Side-chain substitutions in a minibinder against a bacterial DUF4143 protein

A phenylalanine on a target strand, ringed by hydrophobic binder side chains, marked this site on a bacterial DUF4143 domain-containing protein.

Target sequence: MGRYIFLLEQAFVIYRLPSFSRNLRNEINKGRKIYFFDNGIRNSIINNFSPLNLRTDKGALWENILMSERLKKISYGQLYCNRYFWRTRQQQEIDYIEDYDGVLHAFKYKYSPELRSKLPLTFSKAYPQHSFSVIDLTDYEGFVMR

Starting minibinder, 78 residues: SFEEIFRERFGGAKVIYEFETEEFLFAVTEREGIYRAVLIDDDDGRIEISVAELTSESYLSKEFLDRMAEQLEEIFSQ

That phenylalanine, F12, formed a nonpolar patch with target I14, I34 and F36. Elsewhere the target offered a loop carrying D57, a helix carrying A60 and L61, and the polar trio R87, Q91 and E93. Every structure, gain, loss and tie described here was a computational estimate, not a measurement. Each step altered the template, meaning the best design so far.

1. R9W and V51L replaced an arginine hydrogen-bonded to the backbone of target T56 and a valine resting on target D57, A60 and L61. The computed call was that binding fell sharply. No reliable pose emerged to show why, and neither substitution was kept.

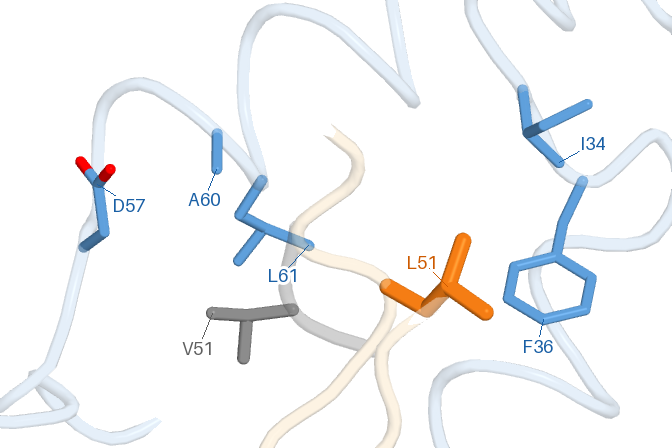
V51L beside target D57, A60 and L61, with the old side chain gray, the new one orange and target residues blue. In every panel, a dashed line is a polar contact in that particular model; only those that persist from model to model count as bonds in the text.

2. R36Y and L54M changed an arginine that touched target L54 and paired with D57, and a loop leucine lying on target F12. Under these substitutions, predicted binding was far worse. The binder could not be placed with confidence, leaving the cause open and the template unchanged.

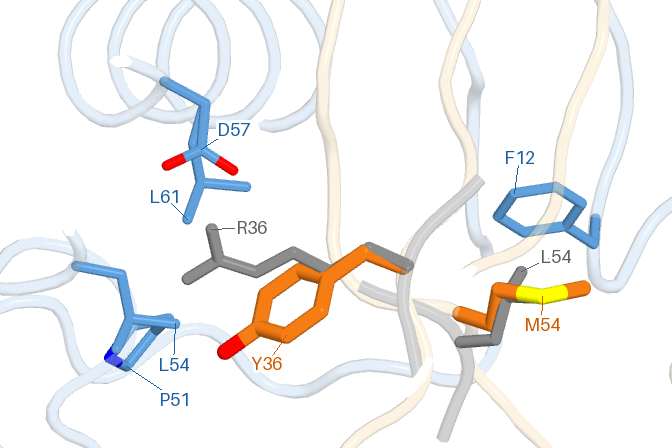
R36Y and L54M laid onto the earlier pose, near target F12, L54 and D57.

3. D43E lengthened an aspartate that met target G31 and R87, while L72I reshaped a leucine against target I14. The predicted binding outlook was neutral, so the template stayed. Binder E43 moved its salt bridge from target R87 to R32, and I72 still met I14, suggesting an even exchange.

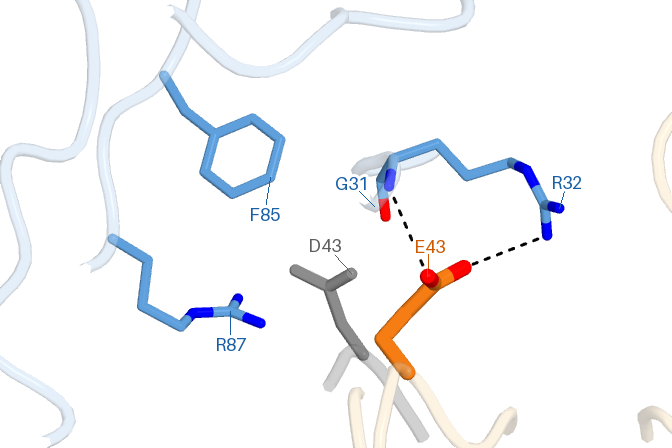
D43E among target G31, R32 and R87.

4. R36Q replaced the arginine paired with target D57, and A52L enlarged an alanine against target F12 and F36. Modelled affinity went down steeply, and both were dropped. The pose shifted, with binder Q36 only grazing target R55. Binder L52 still met both rings, and its bulk may have displaced the binder.

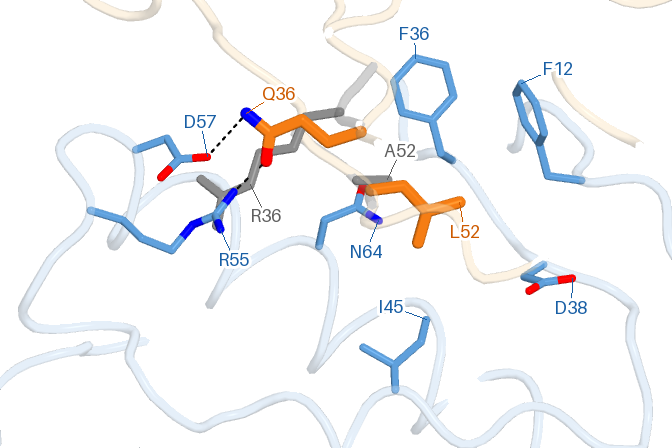
A52L and R36Q with target F12, F36, R55 and D57.

5. F10N removed a ring lying on target D57, and I75W enlarged a helix residue that brushed target I14, R16, R32 and I34. The pair was predicted to be unfavorable and was discarded. Binder W75 lay against target I14, Y15, R16 and I34, but N10 held no lasting contact, a loss that perhaps outweighed the added packing.

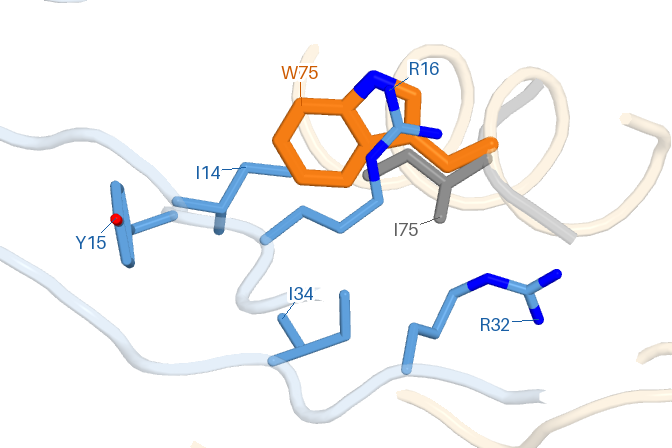
I75W beside target I14, Y15, R16 and I34.

6. S50N and F64M changed a serine hydrogen-bonded to the backbone of target I34 and a phenylalanine on target F12. Carrying both, the binder was expected to bind more weakly than the template, which stayed. Binder N50 kept the bond, but M64 and Y59 lost touch with F12, so thinner aromatic packing was a plausible cause.

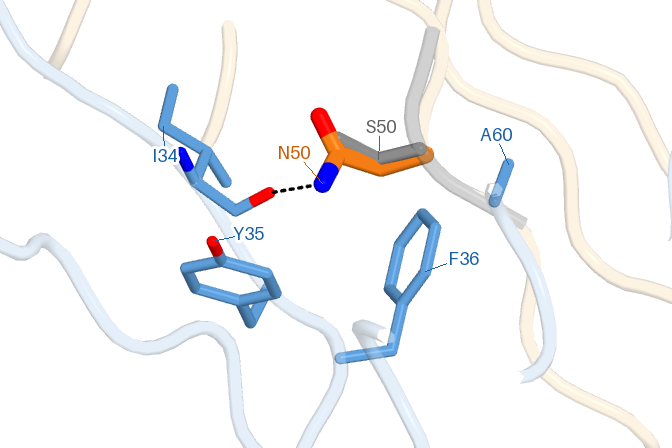
S50N alongside target I34, Y35 and F36.

7. E48R reversed a charge paired with target R87 and close to E93, while Q71R replaced a glutamine skimming target I14. The call was a large predicted drop in binding, and neither was kept. No trustworthy pose resulted, so repulsion from R87 could only be conjectured.

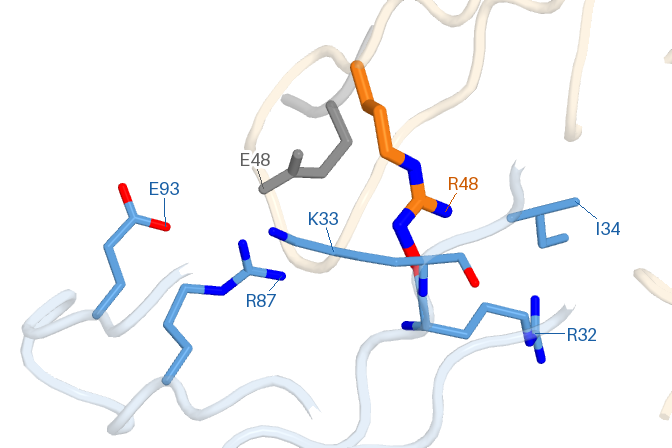
E48R near target K33, R87 and E93.

8. E48R again replaced the partner of target R87, now with F64L at the ring touching target F12. Under this pair, computed binding was much worse, and the template stood. Binder R48 bonded to the backbone of target R32 but sat near R87, while L64 met target A11 instead of F12. Charge repulsion would fit both R48 variants, though neither isolated it.

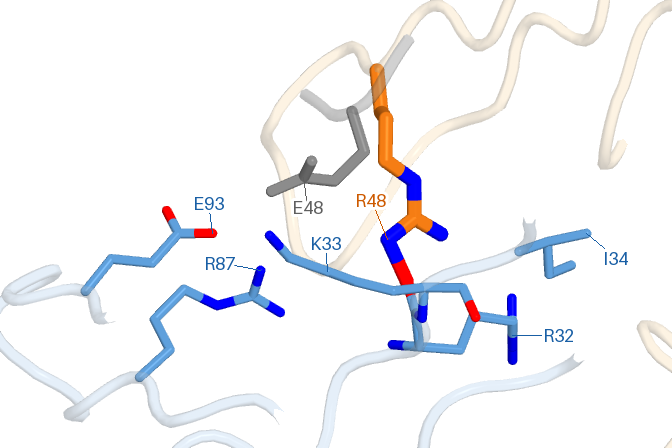
E48R with target R32, R87 and E93.

9. R46H replaced an arginine that lay on target R87 and paired with E93, and S50G removed the hydroxyl bonded to the backbone of target I34. The modelled binding outlook was strongly negative, and both were rejected. There was no dependable pose to inspect, although glycine might have loosened the binder's fourth strand.

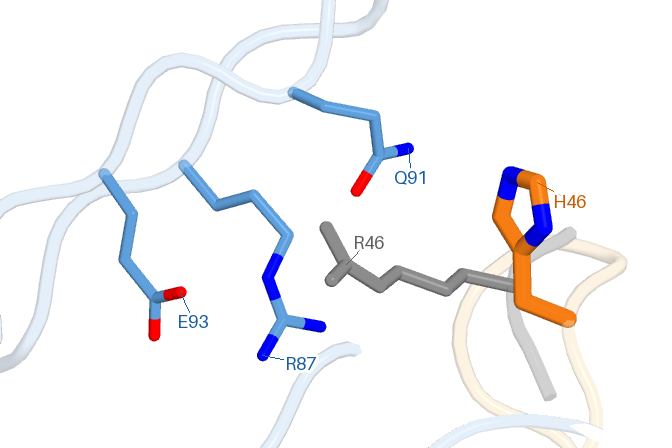
R46H facing target R87, Q91 and E93.

10. R36F and R46Y replaced two arginines, the first at target L54 and D57, the second at target R87 and E93. Predicted affinity went up, and this variant became the template. Binder F36 settled on target T56 and L61, Y46 lay against target R87 and Q91, and binder R9 took over the D57 salt bridge. Nonpolar packing or relief of repulsion near R87 could each have helped.

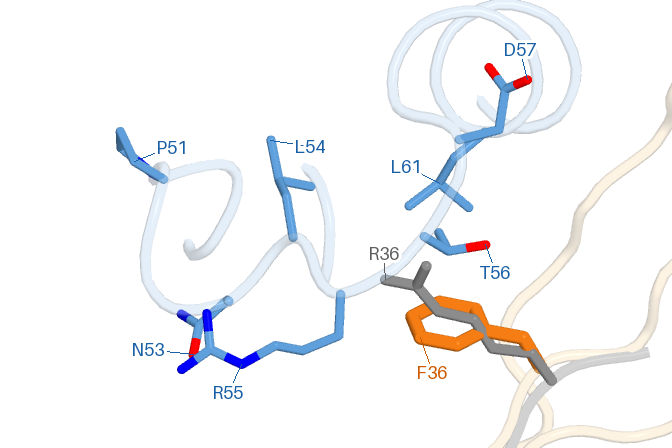
R36F among target L54, T56, D57 and L61.

11. S50F replaced the serine bonded to target I34, and E53N shortened a glutamate against target I45. The computed effect on binding was unfavorable, so neither was carried forward. Binder F50 covered target K33, I34 and Y35, but its ring could not supply the hydrogen bond, and packing apparently did not compensate.

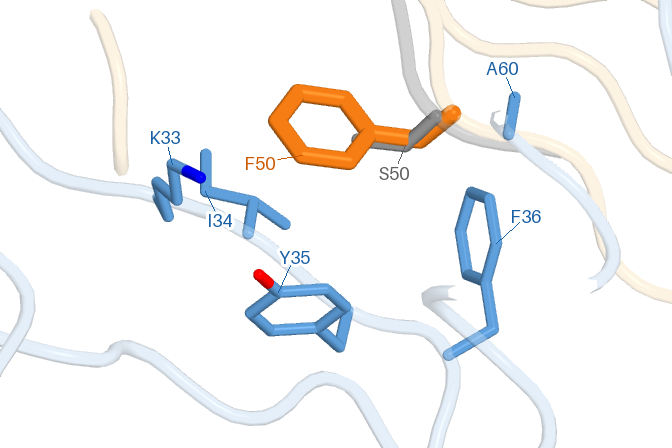
S50F beside target K33, I34 and Y35.

12. F26W enlarged a ring on target F36, and R31S removed an arginine lying against target R55. With these substitutions, the binder formed a stronger predicted interaction than the template and replaced it. Binder W26 stayed on target F36, while S31 hydrogen-bonded to the backbone of R55. Trading repulsion for a bond probably helped, although the broader ring may have contributed.

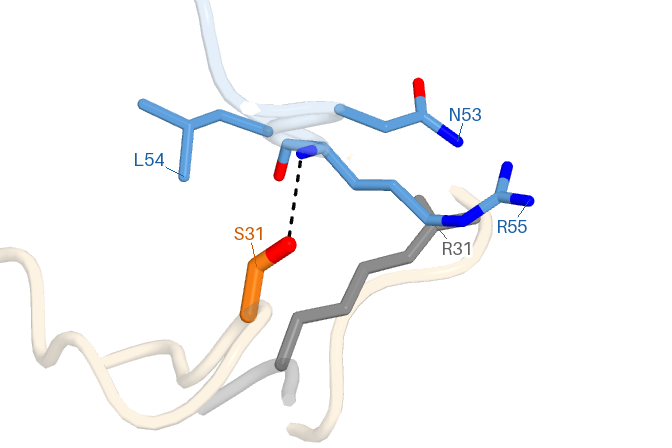
R31S next to target N53, L54 and R55.

13. F36H changed the binder ring on target L54, T56 and L61, and E48D shortened the glutamate at target K33 and R87. Here the predicted call was a steep fall in binding, and the template remained. No credible pose was obtained. A polar ring might have suited the leucines poorly, or aspartate might have lacked reach.

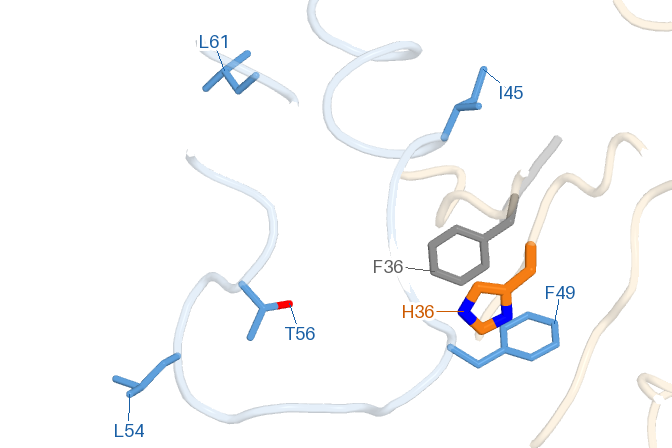
Binder F36H near target L54, T56 and L61.

14. E48Q neutralized that same glutamate, and L54I altered the binder leucine on target F12. Under this pair, modelled binding was essentially unaffected, and neither was adopted. Binder Q48 hydrogen-bonded to target R87 and the backbone of R32, while I54 stayed on F12. Length and hydrogen bonding seemed to matter more than negative charge at position 48.

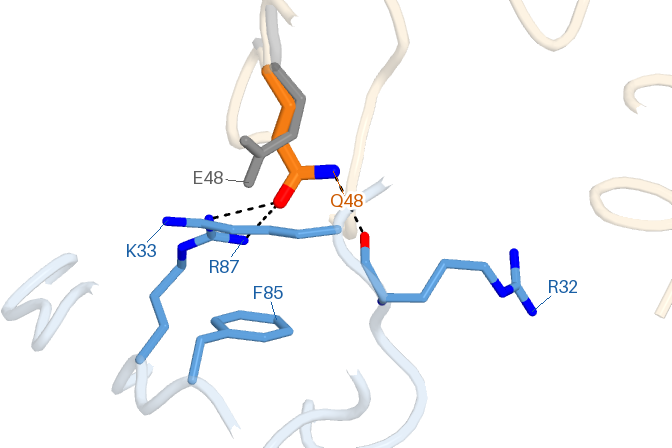
E48Q among target R32, K33 and R87.

15. Y46R replaced the tyrosine at target R87, Q91 and E93, and M68I changed a methionine spanning target F12, I14 and F36. The expected binding outlook was about neutral, leaving the template in place. Binder R46 regained its E93 salt bridge, while I68 touched only F12. This hinted that R36F mattered more in step 10, though M68I clouded the comparison.

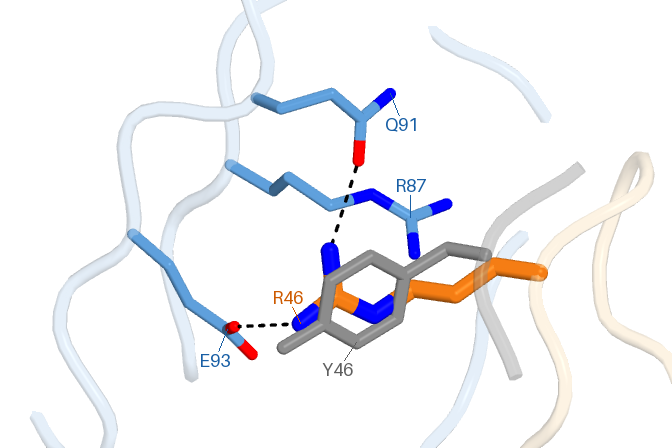
Y46R facing target R87, Q91 and E93.

16. Y46D replaced the same tyrosine, and I49R changed an isoleucine in faint contact with target D57 and A60. Computed affinity held roughly steady, and the template was retained. Binder D46 paired with target R87 and hydrogen-bonded to N29 and Q91, while binder R49 paired with target D57. The cost of stripping water from these charges may have offset the new bonds.

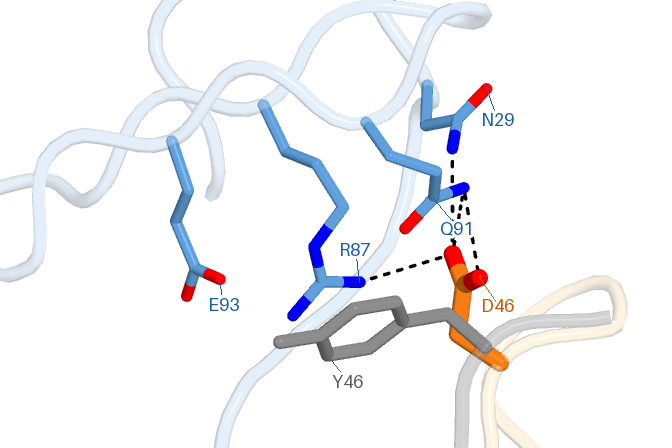
Y46D with target N29, R87, Q91 and E93.

The best design overall was the template from step 12, carrying F26W, R31S, R36F and R46Y. It was predicted to bind far better than the start, with a confidently modelled interface.

Final sequence: SFEEIFRERFGGAKVIYEFETEEFLWAVTESEGIYFAVLIDDDDGYIEISVAELTSESYLSKEFLDRMAEQLEEIFSQ

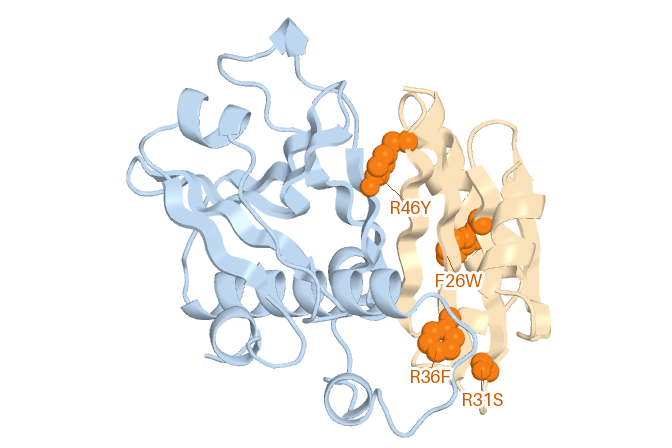
The final complex, with the target pale blue, the binder pale orange and side chains that differ from the start as orange spheres.

The predictions favored a hydrophobic cover over target F12, I14, I34 and F36, supplied by binder W26, L39, A52, L54, Y59, F64, M68 and L72. Isoleucine was tolerated at binder positions 54, 68 and 72, whereas variants that enlarged A52 or gave up the ring of F64 fared worse. Along the target stretch from L54 to L61, the favored binder had phenylalanine at 10 and 36, valine at 51, and serine rather than arginine at 31. Variants with tyrosine, glutamine or histidine at binder position 36 all fared badly.

Among the polar contacts, the predictions favored serine at binder position 50, bonded to the target backbone, and glutamate or glutamine at 48, reaching target R87. They argued against arginine or aspartate at 48, while position 46 accepted tyrosine, arginine or aspartate. Extra contacts did not by themselves bring a predicted gain. Because substitutions always came in pairs, each single-position preference remained an inference.